# Mutating a minibinder against pyridoxamine 5'-phosphate oxidase

The target is pyridoxamine 5'-phosphate oxidase from Gammaproteobacteria.

Target sequence: MDTVQEAQLARLVFTNRWAALATVNDGKPLSSYVAYVADGEGALLVHISRLAKHTTHLLANPQGSLSISEVDTGDGDPQTLARVMLDGCVTLITRNTDAYQAARDQYVKVLPSALQRFSFADFLLFKFRIDEVKFVAGFGQSFTLSAETLWRVGAENRHSS

Starting binder, 79 residues: RKTLKLKEAEFLVEAEFMGDVVAIVYLDGYYFLVIQDEDGDADASVIPKEEAEALVEVLRERGKLVSGPQKGVEVEVNV

Computed backbone of the complex, before any changes:
Amino acid sequence: MDTVQEAQLARLVFTNRWAALATVNDGKPLSSYVAYVADGEGALLVHISRLAKHTTHLLANPQGSLSISEVDTGDGDPQTLARVMLDGCVTLITRNTDAYQAARDQYVKVLPSALQRFSFADFLLFKFRIDEVKFVAGFGQSFTLSAETLWRVGAENRHSS
Amino acid sequence: RKTLKLKEAEFLVEAEFMGDVVAIVYLDGYYFLVIQDEDGDADASVIPKEEAEALVEVLRERGKLVSGPQKGVEVEVNV
Repeated sequence: MDTVQEAQLARLVFTNRWAALATVNDGKPLSSYVAYVADGEGALLVHISRLAKHTTHLLANPQGSLSISEVDTGDGDPQTLARVMLDGCVTLITRNTDAYQAARDQYVKVLPSALQRFSFADFLLFKFRIDEVKFVAGFGQSFTLSAETLWRVGAENRHSS
Repeated sequence: RKTLKLKEAEFLVEAEFMGDVVAIVYLDGYYFLVIQDEDGDADASVIPKEEAEALVEVLRERGKLVSGPQKGVEVEVNV
């Protein structure tokens, strides 16, 4: 990747807060949408209702994929849009712990509109740890990256985009 | 592993929540969270009694109480 592509990847992952989530139940895929927040320690935070199907899926099988894409404005070929797929696993952050409080504070700092949902009994907080990154910078330009590379790119581009 | 036959279950609460039909049910000593989409596909999971009680309250407070999932549906659940 060149420096322009690294900046593009950093913008795509770290300036957005909304992703498509893929989960699996009994061999069947489900697509849904979730908000996410980087925790500043090498993971993404996801705050979702126990009453949603994707939450049942992740509790039974923690494997998931988050996908983020540039917006299709209707101008040009959508196959040139930059997009990223983040494959990984979730772990539940247990309520009434220091880890939960720290993660909640970071989440609300990035997404203040979520504050009220932390008072709801059905909302659970997950840590999504990335195993593999697939980045498509444009048509014919794809990269398979480690989570370590993604975090480096994010750190180096925090104020350069 | 258990087959949940909804026509045999006691429905503690039934509500529409975020576009799905959701129910908390009791059958044969187990509490279940049942979520059914518009196509009739249902997912179920066994939940502890304490969680079932909390989710009943959430659904009564924040759900739209409606007739629940199709009762002719059977759902496979890992216990």

Every structure and every effect on binding described here comes from a computer prediction of the interface, and none has been measured.

## Variant 1: L33F/D43E

L33F/D43E ranks lower than the starting design, which remains the current lead. On binder strand 4, L33 rests against target R50, whereas the larger F33 meets target L51. On strand 5, E43 keeps the aspartate's hydrogen bonds to target N25 and H57 and its salt bridge to K53, but no longer packs against that lysine. Nearby, binder I35 loses target L51 and A52, and binder D41 loses its backbone hydrogen bond to K53. These indirect losses may explain the drop.

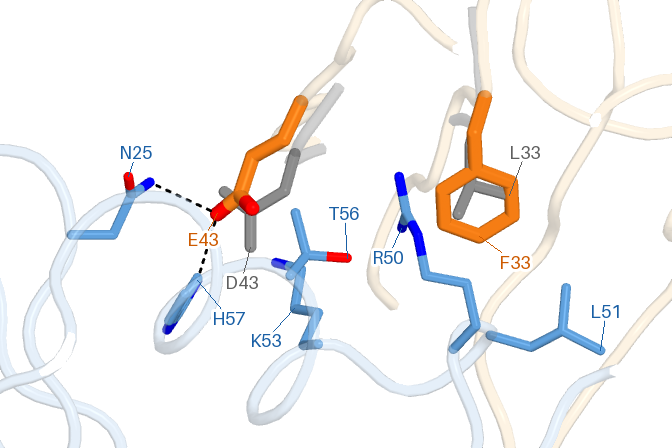
L33F and D43E near target N25, R50, L51, K53 and H57, with old side chains gray, new ones orange and target residues blue. Only one of the repeated predictions is pictured each time, with dashes for its possible hydrogen bonds; the text goes by what most predictions agree on, which may be fewer bonds.

## Variant 2: I35V/D43S

Shortening two side chains with I35V/D43S is predicted to be strongly damaging. Binder I35, on strand 4, spans target L51, A52 and K53, but valine, one carbon smaller, reaches only K53. Serine at binder position 43 gives up the charge and hydrogen bonds, merely grazing target N25, K53 and T56. Nonpolar and polar contacts disappear together, so either loss could be responsible.

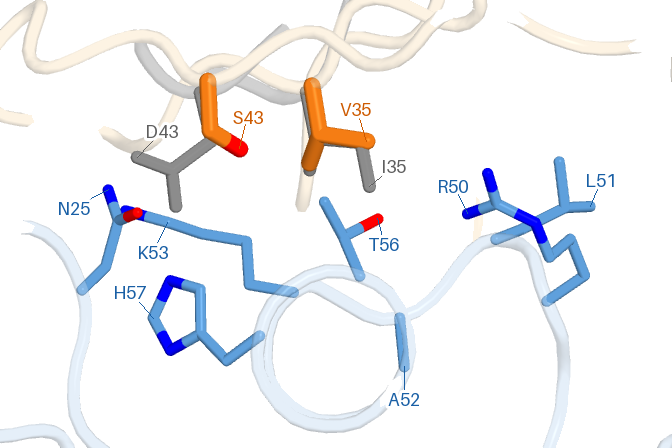
I35V and D43S beside target N25, L51, A52, K53 and H57.

## Variant 3: L59M/R62E

L59M/R62E, on binder helix 1, ranks far lower than the current lead. M59 still touches target L51, as the leucine does. Binder R62, however, lies against target F120 and forms a salt bridge with D122, while E62 has no stable partner. Placing a negative charge near that aspartate is the likelier problem, and new contacts from binder F17 to target S49 and A52 do not compensate.

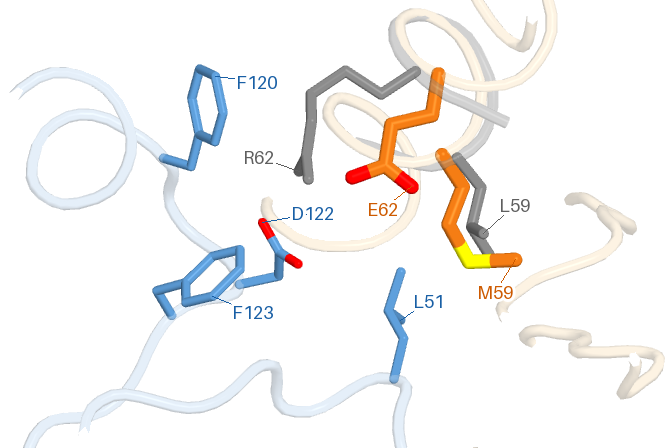
L59M and R62E with target L51, F120, D122 and F123.

## Variant 4: S45T/V58L

With S45T/V58L, the design ranks far lower. In the current lead, S45 on strand 5 hydrogen-bonds to target R50, and V58 on helix 1 sits against target A121 and D122. The variant cannot be placed reliably on the target, so its contacts are unknown. Each mutation adds only one carbon, a reminder that conservative chemistry does not guarantee a small effect.

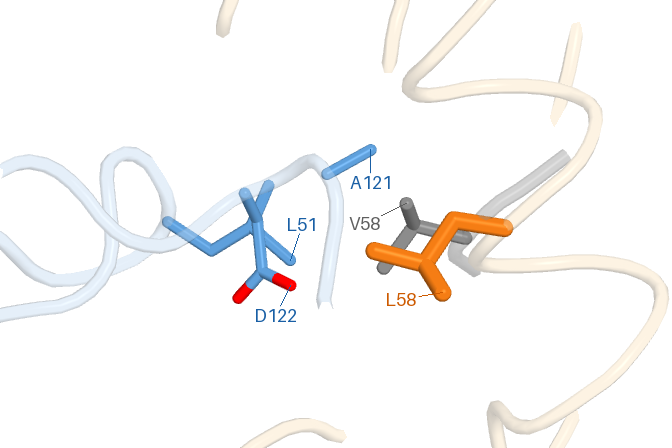
V58L near target L51, A121 and D122, with the variant laid onto the current lead's pose.

## Variant 5: L33W/L55R

L33W/L55R is predicted to be severely damaging. Binder L33 normally contacts target R50, and L55, on helix 1, contacts target L51 and D122. No trustworthy arrangement emerges for the variant. A bulky indole and a positive charge may both fit poorly around target R50 and L51, although their effects cannot be separated.

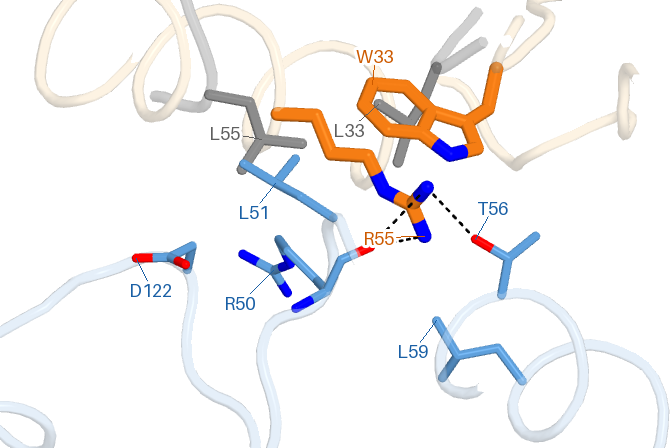
L33W and L55R around target R50, L51, T56 and D122.

## Variant 6: D37E/E51M

The D37E/E51M pair ranks far below the current lead. Both original binder residues form salt bridges, D37 on strand 4 with target K53 and E51 on helix 1 with target R50. The variant's position is too uncertain to show what replaces them. Chemically, glutamate keeps the first charge on a longer arm, while methionine cannot form the second bridge at all.

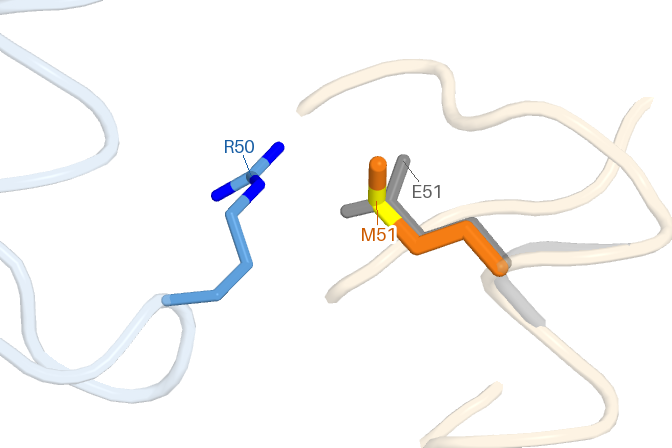
E51M beside target R50, with the variant superimposed on the current lead's pose.

## Variant 7: V22Q/R62I

V22Q/R62I also ranks far lower. Binder V22, on strand 3, only brushes target L51, whereas R62 engages target F120 and D122. The modelled complex is unreliable, but isoleucine cannot replace the arginine's salt bridge. That loss is a plausible cause, and the polar glutamine may contribute as well.

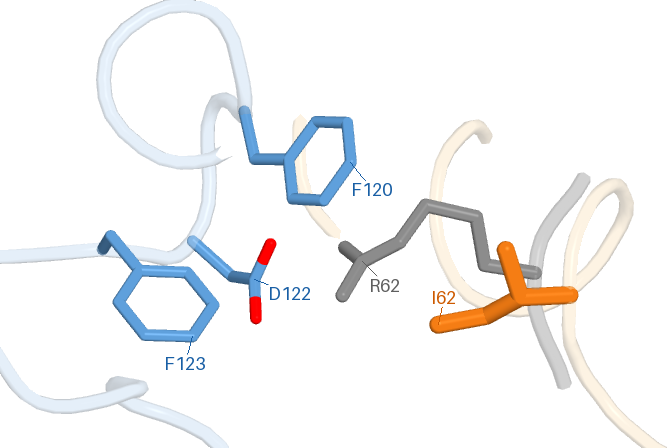
R62I near target F120, D122 and F123.

## Variant 8: L33M/S45Q

Combining L33M and S45Q is predicted to be damaging. Binder Q45 preserves the hydrogen bond to target R50 and adds contact with T56, while M33 moves from target R50 to L51. Meanwhile binder I35 loses target L51, and binder L55 loses target D122. As in variant 1, the new residue at position 33 may compete with I35 for the same target leucine.

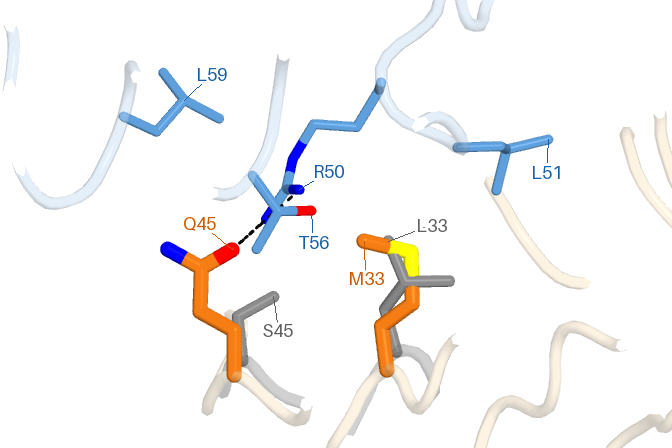
L33M and S45Q with target R50, L51 and T56.

## Variant 9: I35L/E51Q

I35L/E51Q ranks far lower than the current lead. Leucine has the same atoms as isoleucine but branches differently, and binder L35 keeps target K53 while losing L51 and A52. Neutral Q51 only skims target R50, leaving no salt bridge. Binder D41 also loses its backbone hydrogen bond to target K53, and D43 loses its packing against K53 and its hydrogen bond to H57. Both shape and charge may matter here.

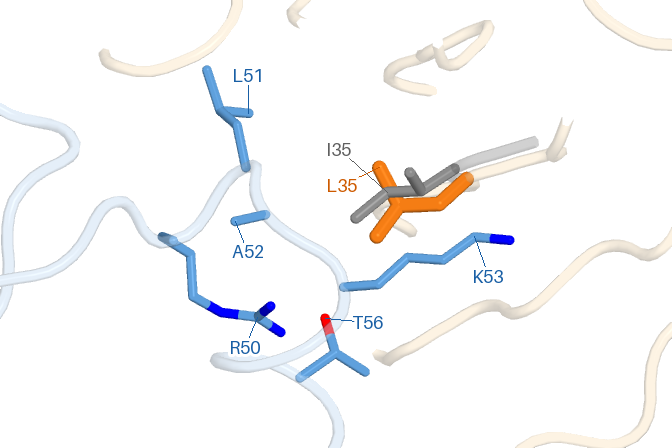
I35L among target R50, L51, A52, K53 and T56.

## Variant 10: D43P/R62Y

D43P/R62Y is predicted to be highly damaging. It removes the binder side chains that form salt bridges from position 43 to target K53 and from position 62 to target D122, and no dependable binding geometry results. Proline also lacks a backbone amide hydrogen, so it could disturb strand 5 itself.

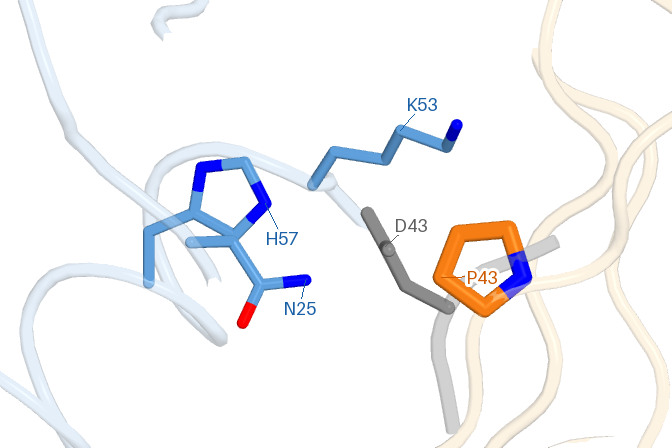
D43P near target N25, K53 and H57, with the variant overlaid on the current lead's pose.

## Variant 11: F17Y/L33Y

Introducing two tyrosines, F17Y/L33Y, gives a design that ranks far lower. On binder strand 2, Y17 keeps the phenylalanine's contact with target L51 and adds A52. Binder Y33 leaves target R50 to lie against L51 and hydrogen-bond to its backbone. Yet binder I35 again loses target L51 and A52, and D41 loses its backbone bond to target K53. The new contacts appear to come at the expense of more useful ones.

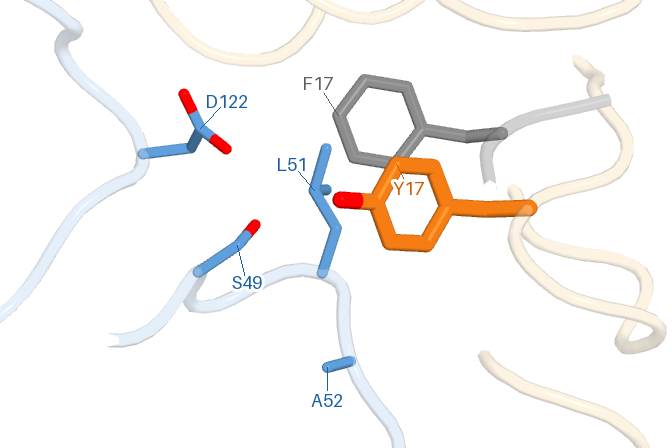
F17Y beside target S49, L51, A52 and D122.

## Variant 12: F11Y/V73I

F11Y/V73I ranks higher than the starting design and becomes the current lead, so both mutations are carried forward. Binder position 11 lies on strand 2 and position 73 in a loop, and neither contacts the target consistently before or after the change. Their contacts do not explain the gain, although an indirect effect on the binder's fold is possible.

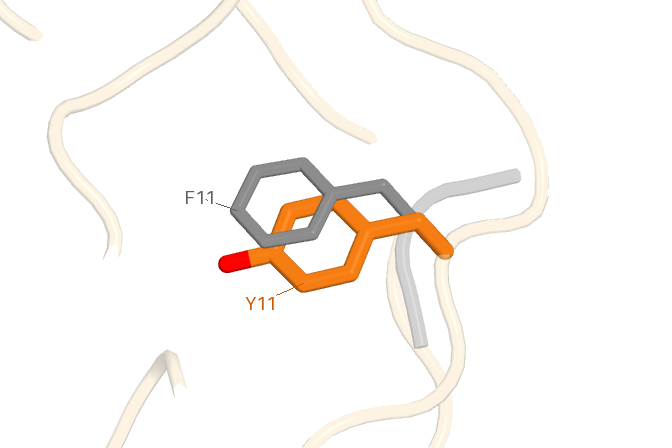
F11Y, with no target residue close enough to be drawn.

## Variant 13: D41W/R62I

Against the new lead, D41W/R62I ranks far lower. In that lead, D41 on strand 5 forms salt bridges with target K28 and K53, as well as its backbone hydrogen bond to K53, and R62 still pairs with target D122. The variant has no reliable placement. Both replacements are uncharged, so lost charge pairing is a reasonable guess, but neither mutation is tested alone.

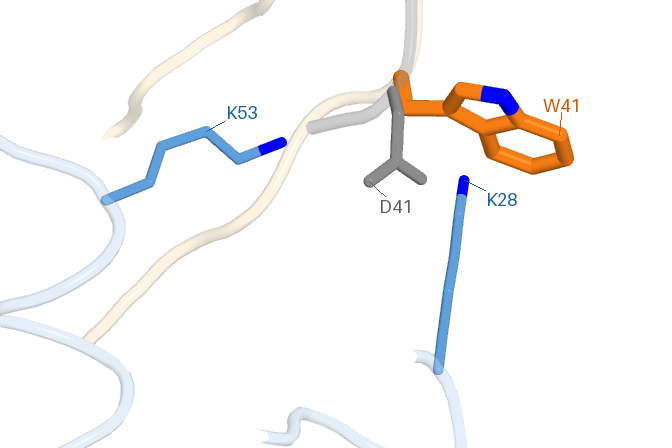
D41W near target K28 and K53, with the variant laid onto the current lead's pose.

## Variant 14: D41E/D43E

Lengthening two acids with D41E/D43E is predicted to be advantageous, and both join the current lead. Binder E41 keeps the backbone hydrogen bond to target K53 but loses the salt bridges to K28 and K53. Binder E43 also gives up its K53 salt bridge, while still lying against that lysine and hydrogen-bonding to target N25 and H57. It now packs against H57 as well.

The longer side chain may fit this patch better, and salt bridges alone evidently do not set the ranking. D43E also appears in variant 1, which casts suspicion on L33F there, though the backgrounds differ.

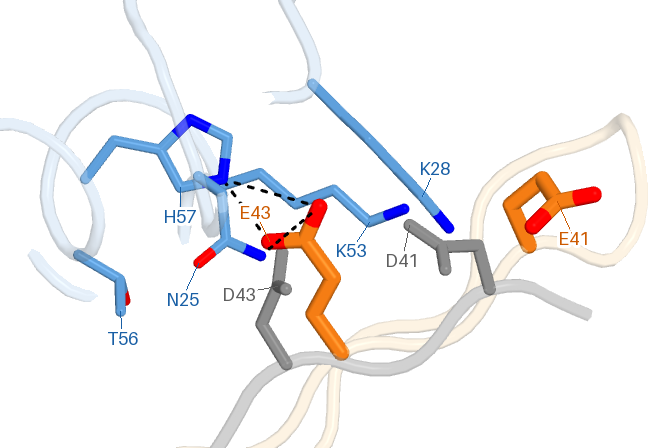
D41E and D43E with target N25, K28, K53, T56 and H57.

## Variant 15: R1K/I35A

R1K/I35A ranks far below the current lead. Binder R1, in the N-terminal loop, forms a salt bridge with target D26, which lysine scarcely reaches despite having the same charge. Binder A35 retains target K53 but loses L51 and A52. Valine and leucine show the same pattern, suggesting that isoleucine's shape suits this spot, although the lost bridge may share the blame.

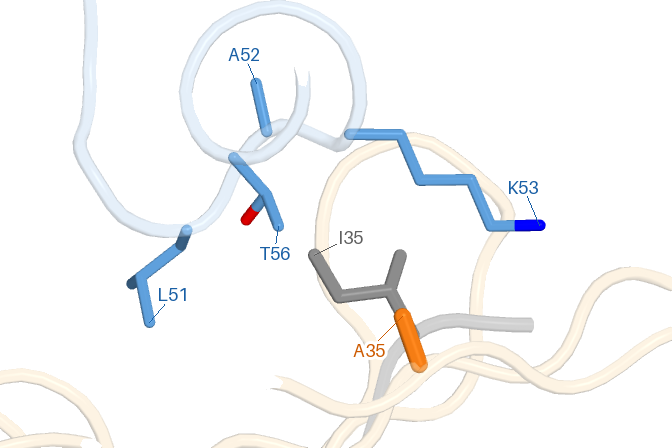
I35A beside target L51, A52, K53 and T56.

## Variant 16: F17W/D37Q

The prediction for F17W/D37Q is strongly damaging. Binder W17 still meets target L51, while Q37 touches target K53 without the aspartate's salt bridge. Elsewhere, binder I35 loses target A52, and E41 loses its backbone hydrogen bond to K53. Either the bigger ring or the missing charge could unsettle the fit along this stretch of the target.

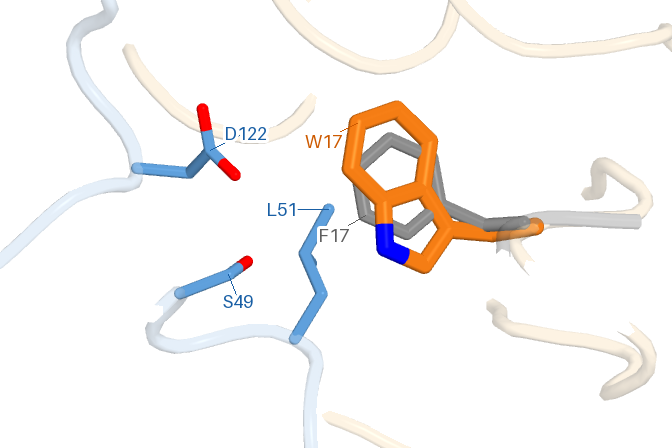
F17W near target S49, L51 and D122.

## Variant 17: F17Y/R62F

With F17Y/R62F, the design ranks far lower. Binder Y17 keeps target L51 and reaches D122, forming a hydrogen bond, while F62 stays against target F120 but has no salt bridge to D122. Binder M18 gains contact with target F123, and L33 loses target R50. The result suggests that aromatic packing and a neutral hydrogen bond do not substitute for the arginine's charge.

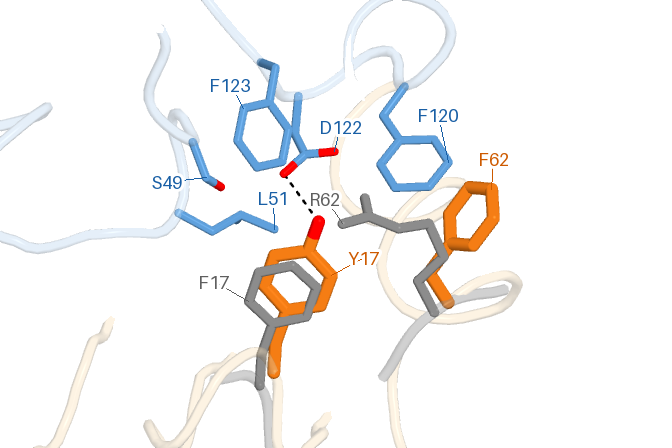
F17Y and R62F among target S49, L51, F120, D122 and F123.

## Variant 18: A54L/P69A

A54L/P69A ranks higher, and both mutations enter the current lead. On binder helix 1, A54 makes no lasting target contact, but the longer leucine reaches target A121. Binder V58 loses its own contact with A121, and L33 loses target R50. Position 69, in a loop, has no stable target partner in either form. The new nonpolar contact is a plausible source of the gain, though P69A could act through the fold.

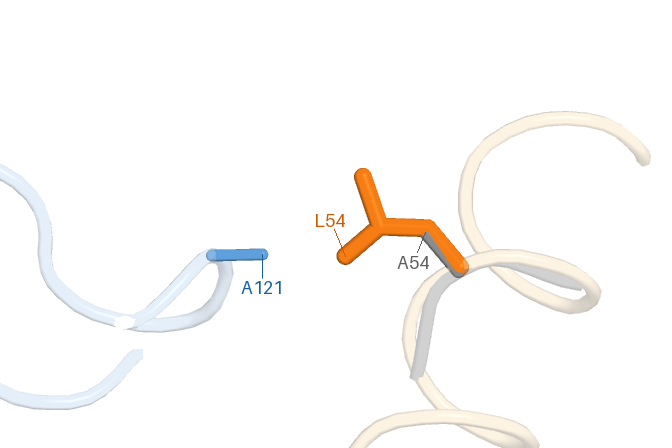
A54L beside target A121.

## Variant 19: E43H/L54M

E43H/L54M is predicted to be severely damaging, leaving the current lead unchanged. Binder M54 preserves the contact with target A121. Binder H43 keeps a hydrogen bond to target N25 and touches T56, but loses the glutamate's hydrogen bond to H57 and its packing against K53 and H57. The contacts therefore point more toward position 43 than position 54.

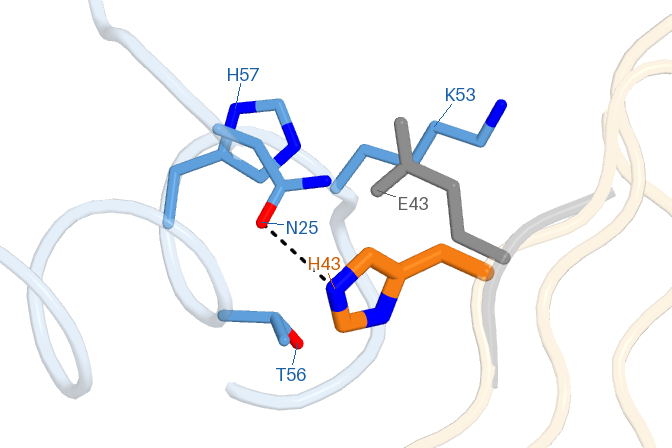
E43H with target N25, K53, T56 and H57.

## The resulting design

The best design is variant 18, which carries F11Y/D41E/D43E/A54L/P69A/V73I. It ranks far higher than the starting design, and its interface is predicted with confidence.

Final sequence: RKTLKLKEAEYLVEAEFMGDVVAIVYLDGYYFLVIQDEDGEAEASVIPKEEAELLVEVLRERGKLVSGAQKGIEVEVNV

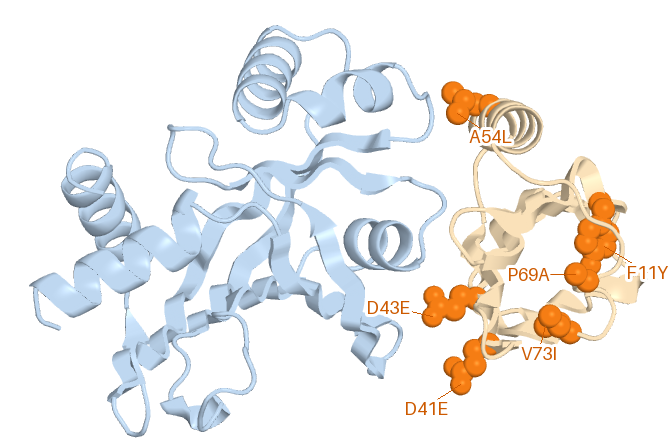
The whole final complex, with the target pale blue, the binder pale orange and the side chains that differ from the start as orange spheres.

## What this target wants from a binder

Because every variant changes two residues, preferences at single positions are inferences. The predictions favor a closely fitted nonpolar center, with binder F17, I35, L55 and L59 surrounding target L51. Of the residues tried at position 35, only isoleucine covers target L51, A52 and K53 together. Along the helix, they favor leucine at binder position 54 against target A121, valine at 58 against D122, and arginine at 62, which both lies against F120 and pairs with D122.

Around that center, the predictions favor acidic binder residues of suitable length. D37 pairs with target K53, and E51 with target R50. E41 supplies a backbone hydrogen bond to K53, while E43 hydrogen-bonds to target N25 and H57. Binder R1 adds a pairing of the opposite polarity with target D26.

The predictions disfavor shrinking or rebranching binder I35, replacing R62, neutralizing D37 or E51, and putting serine, proline or histidine at position 43. They also disfavor larger rings at position 17 and aromatic or longer side chains at position 33. Overall, they favor added contacts that leave the existing fit around target L51, A52 and K53 and the salt bridge to D122 intact.